# Design review: a minibinder against an integron-associated effector binding protein

The target was an integron-associated effector binding domain-containing protein from Bacillales, or possibly one domain of it.

Target sequence: MEFKQIKKNFKVVGMKNSGVFADYGNEVPKFAQQFLRRANEIKNSSETEIALYEQKRNDNHLEGQYYVGLIVNGTLNEVPTGMEYIETTQDYVNMRGKISDIGKLHNELLKWADEQGFQRDLESYIVETYHQNENNEEEVEIYLPILL

Starting binder, 71 residues: RSLAERLRAIIEAFKNNKKSERRLILSFARLMNESGAKTDEEFLEALREELDEDEFDEIRSIYEEVIAFFN

Predicted starting complex, target first:
């Protein structure tokens, strides 16, 4: 496993949703499927799926916002109805691994960030990007925003 | 490369299990967008000149089957 600190810019066109954090495991994949049927409407898109997640900040924060979308290769002057253009530039800690291990990857990245003394930015979105490796296996890159 | 040549490569990768249904949809969407086509119908009609009837029918059938999978 390889952990990194990186400053990264993401340009995204996607669909916004909200819901109870506990339901994301069932709801986010359904919403991503709805989005994929409309992927052809997005000008200048890459083939890289991306999700942005509001972080749970305390025990009483039960519902959050998220986006599912595609990375785009430039600023768009218009987006399809029901979609939004989102651009972020932040410092992150990140790692990549098999999507089947995503919960473990999150835990390992959090542990590493804490061990390195990084301060997390809980007010910013967690970013996940989705990839296929050389062996046609599905992988995820996880980006946790940090301060500084 | 022409649109048909790029599409054939994508379909070949899909048939050889080097591209999943999800990746096929994304690749198809990108090609449609780059071609300037606004609908699936416009895109497929633009390809007709480079595809024979059997090849065109096969590609359309694969695409429709994959789209149905995501319903």
């Amino acid at each position: 496993m390889e952990f990194k600190q990186i400053k990264k810019n993401f340009k995204v066109v996607g669909m916004k949703n909200s819901g109870v954090f506990a339901d994301y495991g069932n709801e986010v994949p359904k919403f991503a499927q709805q989005f994929l049927r409309r992927a052809n409407e997005i000008k200048n898109s890459s083939e890289t799926e991306i999700a942005l997640y509001e972080q749970k900040r305390n025990d009483n924060h039960l519902e959050g916002q998220y986006y599912v979308g595609l990375i785009v290769n430039g600023t768009l002057n218009e987006v399809p109805t029901g979609m939004e253009y989102i651009e972020t530039t932040q410092d992150y800690v990140n790692m990549r691994g098999k999507i089947s291990d995503i919960g473990k990857l999150h835990n390992e990245l959090l542990k590493w960030a804490d061990e390195q003394g990084f301060q997390r930015d809980l007010e910013s979105y967690i970013v996940e990007t989705y990839h296929q490796n050389e062996n046609n296996e599905e992988e995820v890159e996880i980006y946790l925003p940090i301060l500084l | 490369r022409s649109l048909a040549e790029r599409l054939r490569a994508i379909i070949e990768a899909f048939k050889n299990n080097k591209k999943s249904e999800r990746r096929l949809i994304l690749s198809f969407a990108r090609l449609m967008n780059e071609s300037g086509a606004k609908t699936d119908e416009e895109f497929l009609e633009a390809l007709r000149e480079e595809l024979d009837e059997d090849e065109f029918d096969e590609i359309r059938s694969i695409y429709e089957e994959v789209i149905a999978f995501f319903n």

The target's site comprised a helical stretch from Ala32 to Glu41, a loop from Ile42 to Glu47, and strand residues including Glu49, Leu70, Gln132, Asn136 and Glu138. The binder initially engaged it mainly through helix 2. All structures and binding outcomes here were computed; none was measured.

## 1. N71Q

The binder's terminal Asn71 formed a hydrogen bond with target Arg37. Predicted binding after N71Q was on par with that of the starting design, which remained the baseline, the best design so far. Gln71 rested against Arg37 without that bond, suggesting it was dispensable.

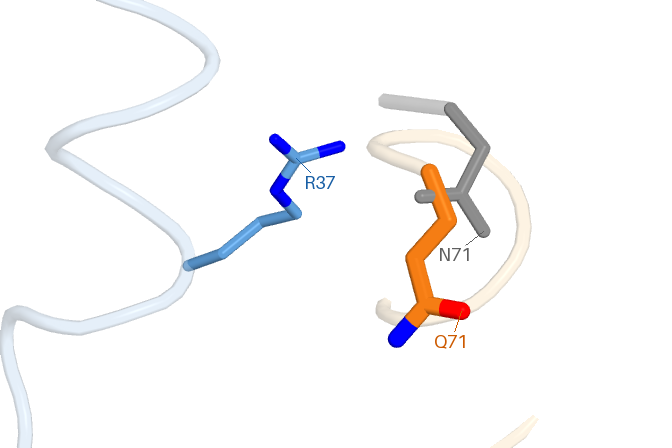
N71Q beside target Arg37, with the old side chain gray, the new one orange and the target blue. The close-ups each come from a single predicted structure, whose polar contacts are dashed; some don't hold up in repeat predictions, and the text doesn't count them.

## 2. F70M

Phe70, in binder helix 4, touched target Gln33 and made a backbone hydrogen bond to Arg37. Against the baseline, the F70M variant won on predicted affinity and was carried forward. Met70 lay against target Leu36 and Arg37, its backbone now bonding to Gln33. Flexible methionine may have fitted this helix better than a rigid ring.

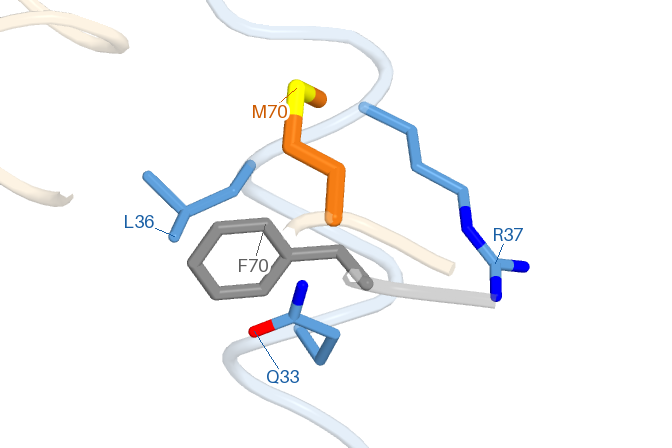
F70M beside target Gln33, Leu36 and Arg37.

## 3. L7A

Leu7, in binder helix 1, had no lasting contact with the target. In the L7A variant, modelled recognition was greatly improved, making it the new baseline. Ala7 also stayed off the interface, while binder Arg22 gained a hydrogen bond to target Gln33 and Met70 a backbone bond to Arg37. The smaller residue may have let the binder's helices settle differently, but the contacts did not explain so large a gain.

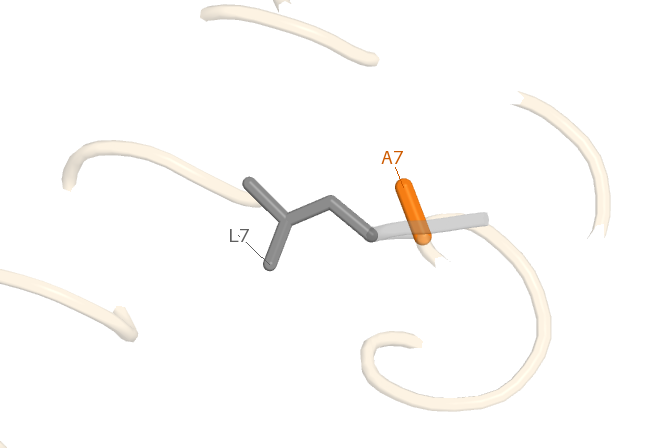
L7A, with no target residue near enough to draw.

## 4. S20P, M32Y and D57E

In the binder, Ser20 made a backbone hydrogen bond to target Gln132, Met32 touched target Asn40, and Asp57 had no steady target partner. If tested, S20P, M32Y and D57E together would be expected to fall far behind the baseline, so they were dropped. Pro20 only grazed target Gln132 and Glu138, Tyr32 still met Asn40, and Glu57 remained uninvolved. Binder Asn17 also lost its bond to target Asn136. Proline may have distorted the loop, although no substitution was tried alone.

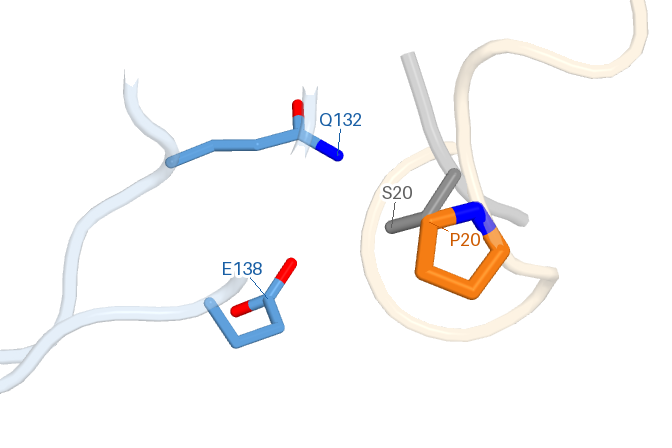
S20P beside target Gln132 and Glu138.

## 5. N17G

The backbone of binder loop residue Asn17 was hydrogen-bonded to target Asn136. In the N17G variant, the predicted interaction was greatly weakened, and the baseline stood. Gly17 lost that bond, and binder Lys19 and Ser20 lost their links to target Glu47 and Gln132, respectively. Glycine's backbone freedom probably loosened the whole loop.

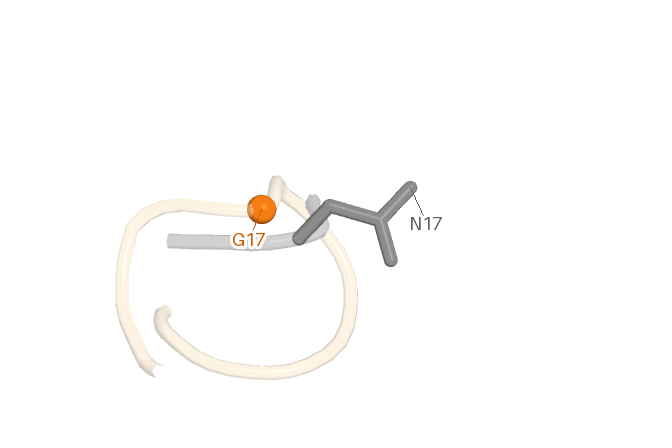
N17G, with the old binder laid onto the new pose and no target residue near enough to draw.

## 6. K19E

Binder Lys19 formed a salt bridge with target Glu47. Computationally, the binder carrying K19E bound far less favorably than the baseline and was discarded. Its position on the target could not be predicted reliably, leaving its contacts unknown. Repulsion between the new glutamate and Glu47 was a plausible cause.

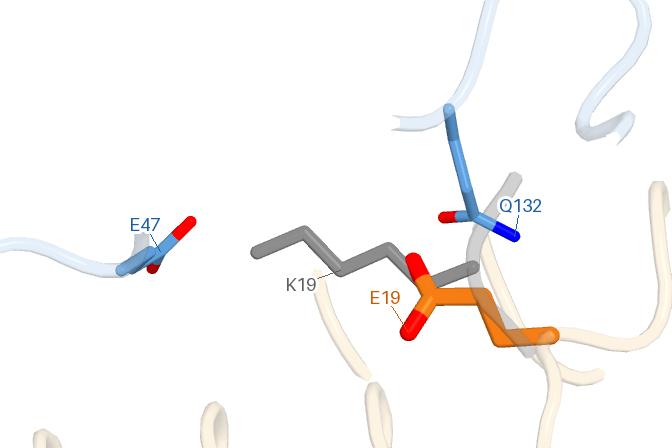
K19E beside target Glu47 and Gln132.

## 7. K15R, I25Y and N71Q

Binder Ile25 touched target Leu36, while Lys15 and, by this stage, Asn71 had no persistent target contacts. Predicted binding after K15R, I25Y and N71Q was better than that of the baseline, and all three were kept. Tyr25 lay against target Leu36 and Arg37 and hydrogen-bonded to their backbones. Gln71 made a backbone bond to Arg37, and Arg15 stayed uninvolved. Tyrosine's ring and hydroxyl plausibly suited this helix, but the gain could not be assigned to one substitution.

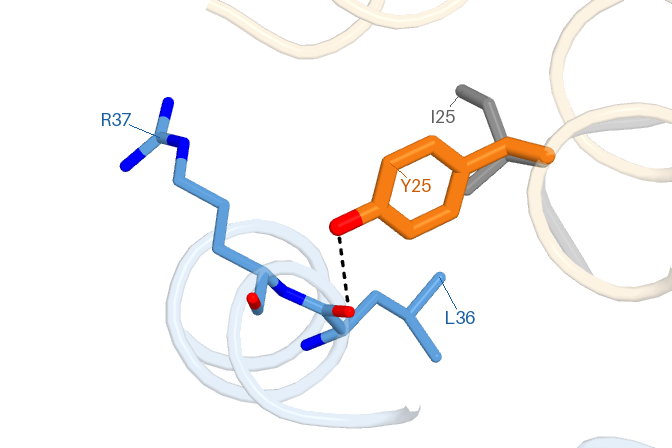
I25Y beside target Leu36 and Arg37.

## 8. Q71H

Binder Gln71 reached target Arg37 through a backbone hydrogen bond. The Q71H variant tied with the baseline on predicted affinity and was not adopted. His71 leaned on Arg37 without the bond, again suggesting a tolerant terminus.

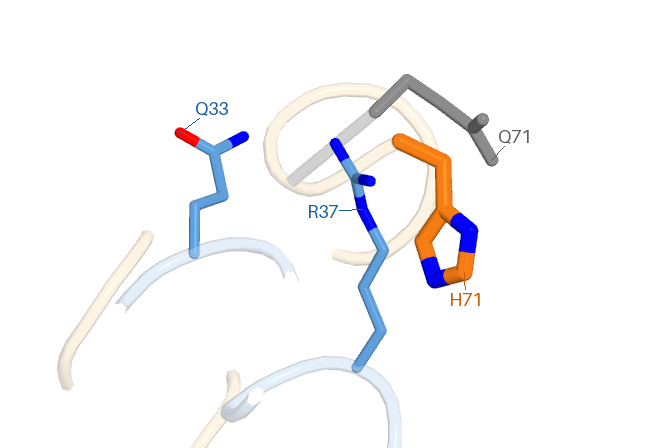
Q71H beside target Gln33 and Arg37.

## 9. A29T

Ala29, in binder helix 2, sat against target Ala39 and Asn40. In the A29T variant, modelled recognition was far poorer than in the baseline, so alanine stayed. Thr29 kept the same partners, but binder Arg30 parted from target Ser45, and Ser20 lost its bond to target Gln132. The branched side chain was probably too bulky for this close approach between helices.

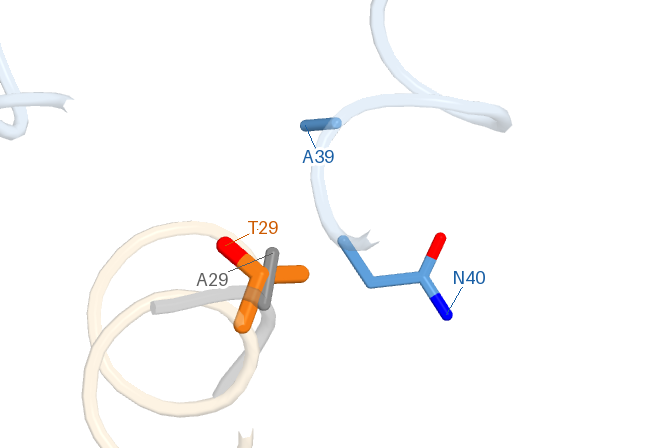
A29T beside target Ala39 and Asn40.

## 10. L26F

Binder Leu26 nestled against target Glu47, Glu49 and Leu70. If tested, L26F would be expected to come out far behind the baseline, and it was rejected. Phe26 additionally reached target Leu36 and Ala39, but binder Arg22 lost contact with Leu36 and Tyr25 lost its bond to target Arg37. The ring apparently won its extra contacts by displacing its neighbors.

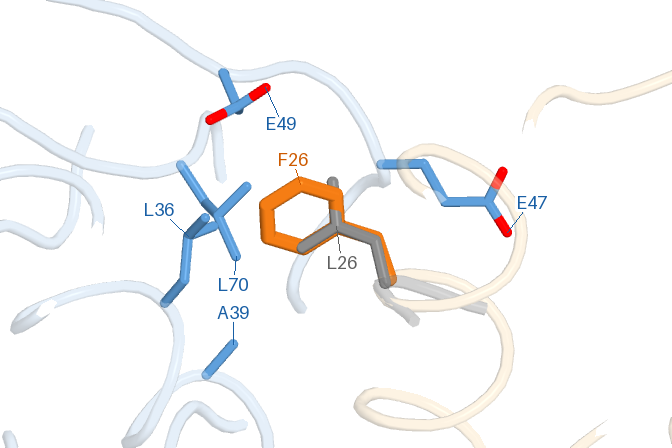
L26F among target Leu36, Ala39, Glu47, Glu49 and Leu70.

## 11. N33L

Binder Asn33 touched target Asn40 and hydrogen-bonded to its backbone. In the N33L variant, the computed interaction was weakened, leaving the baseline unchanged. Leu33 met target Lys43 instead, and binder Tyr25 separated from target Leu36. Leucine's side chain cannot form hydrogen bonds, which likely mattered beside this exposed backbone.

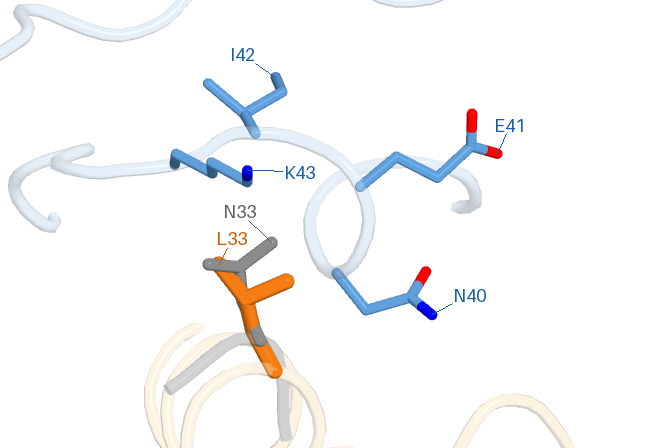
N33L beside target Asn40, Glu41, Ile42 and Lys43.

## 12. N17D

Binder Asn17 still made its backbone hydrogen bond to target Asn136. Computationally, the binder carrying N17D bound comparably to the baseline, which was retained. Asp17 preserved the bond. Set beside the glycine result, this suggested that loop shape mattered more here than charge.

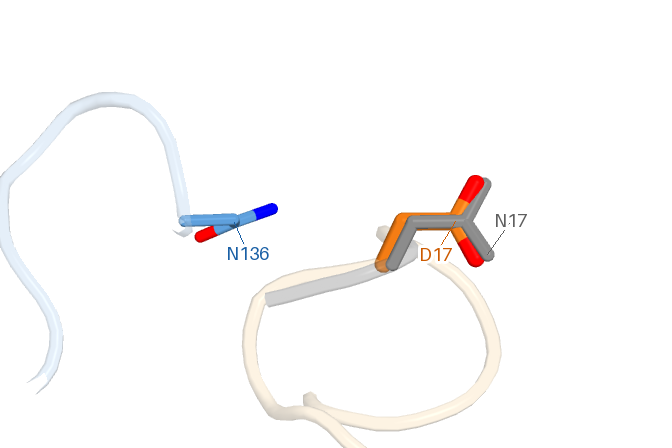
N17D beside target Asn136.

## 13. K18P

Binder Lys18 formed a backbone hydrogen bond with target Gln132. Predicted binding after K18P was worse than that of the baseline, so lysine remained. Pro18 had no stable target contact, and binder Asn17, Lys19 and Ser20 lost their links to target Asn136, Glu47 and Gln132, respectively. Proline, with its restricted backbone and missing amide hydrogen, probably reshaped the loop.

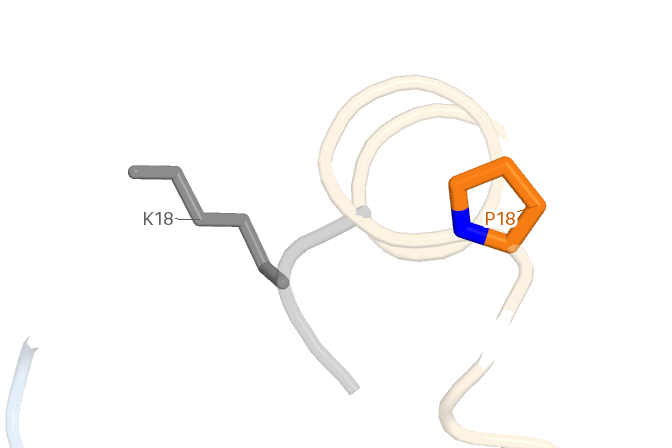
K18P, with the old binder laid onto the new pose and no target residue near enough to draw.

## 14. R30I

Binder Arg30 lay along target Ser45, Ser46 and Glu47, with a hydrogen bond to the Ser45 backbone and a salt bridge to Glu47. The R30I variant won on predicted affinity and became the baseline. Ile30 covered the same residues without either polar interaction. A compact hydrophobic side chain may have fitted this loop while avoiding the cost of ordering and desolvating arginine.

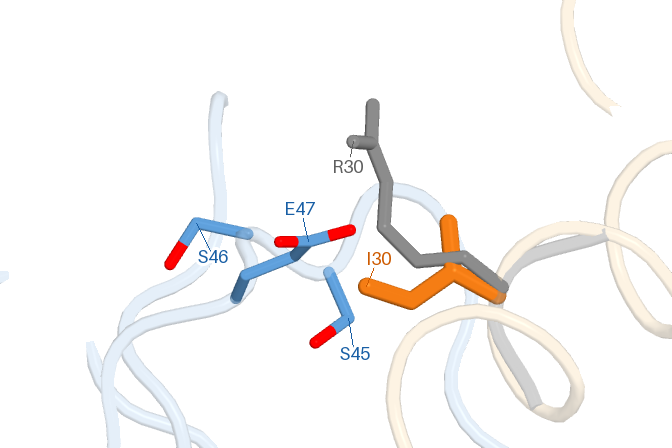
R30I beside target Ser45, Ser46 and Glu47.

## 15. Y25V

Binder Tyr25 now rested on target Arg37 and hydrogen-bonded to its backbone. In the Y25V variant, modelled recognition was poorer than in the baseline, so tyrosine was kept. Val25 merely brushed target Leu36. It lacked both the reach and the hydroxyl, supporting a contribution from tyrosine itself.

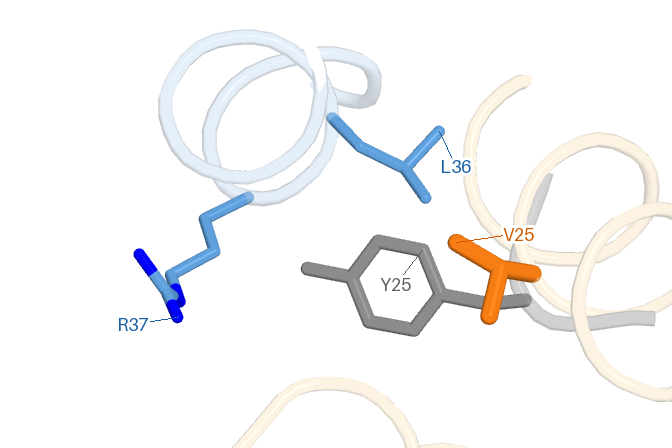
Y25V beside target Leu36 and Arg37.

## 16. Q71H

With Ile30 in place, binder Gln71 still made its backbone bond to target Arg37. If tested in this setting, Q71H would be expected to come out level with the baseline, which stayed unchanged. His71 again traded the bond for simple contact with Arg37, apparently at little cost.

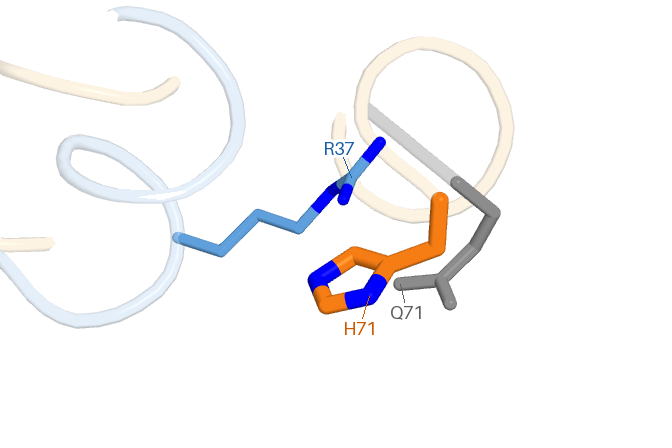
Q71H beside target Arg37.

## The final design

The best design carried L7A, K15R, I25Y, R30I, F70M and N71Q. It was predicted to bind far better than the start, with a confidently modelled interface.

Final sequence: RSLAERARAIIEAFRNNKKSERRLYLSFAILMNESGAKTDEEFLEALREELDEDEFDEIRSIYEEVIAFMQ

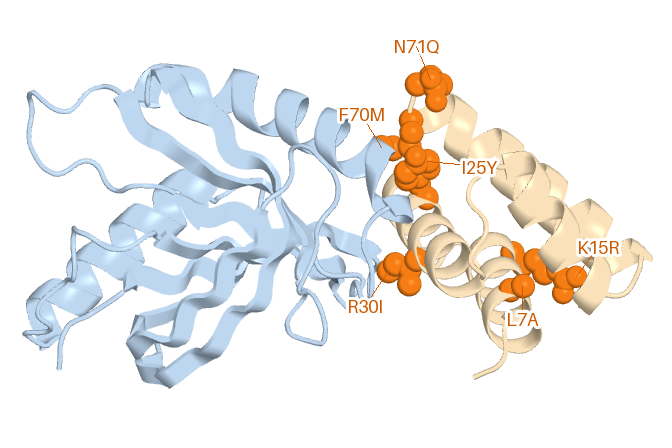
The final complex, with the target pale blue, the binder pale orange and side chains that differ from the start as orange spheres.

## What this target wants from a binder

The predictions favored a closely fitted helix 2: tyrosine at 25 reaching target Arg37, leucine at 26, small alanine at 29, isoleucine at 30 along the target loop, and hydrogen-bonding asparagine at 33. They disfavored valine at 25, added bulk at 26 or 29, and leucine at 33. Binder Arg22, Arg23 and Ser27 paired with target Glu49, Glu138 and Glu47, respectively, but were never varied.

Elsewhere in the binder, they favored methionine at 70 against the target helix and alanine at 7, away from the interface. Position 71 accepted asparagine, glutamine or histidine.

In the binder loop at 17–20, the predictions favored asparagine or aspartate at 17, backbone bonds to target Asn136 and Gln132, and a positive charge at 19 facing target Glu47. They argued against glycine at 17, a negative charge at 19, and proline at 18 and possibly at 20.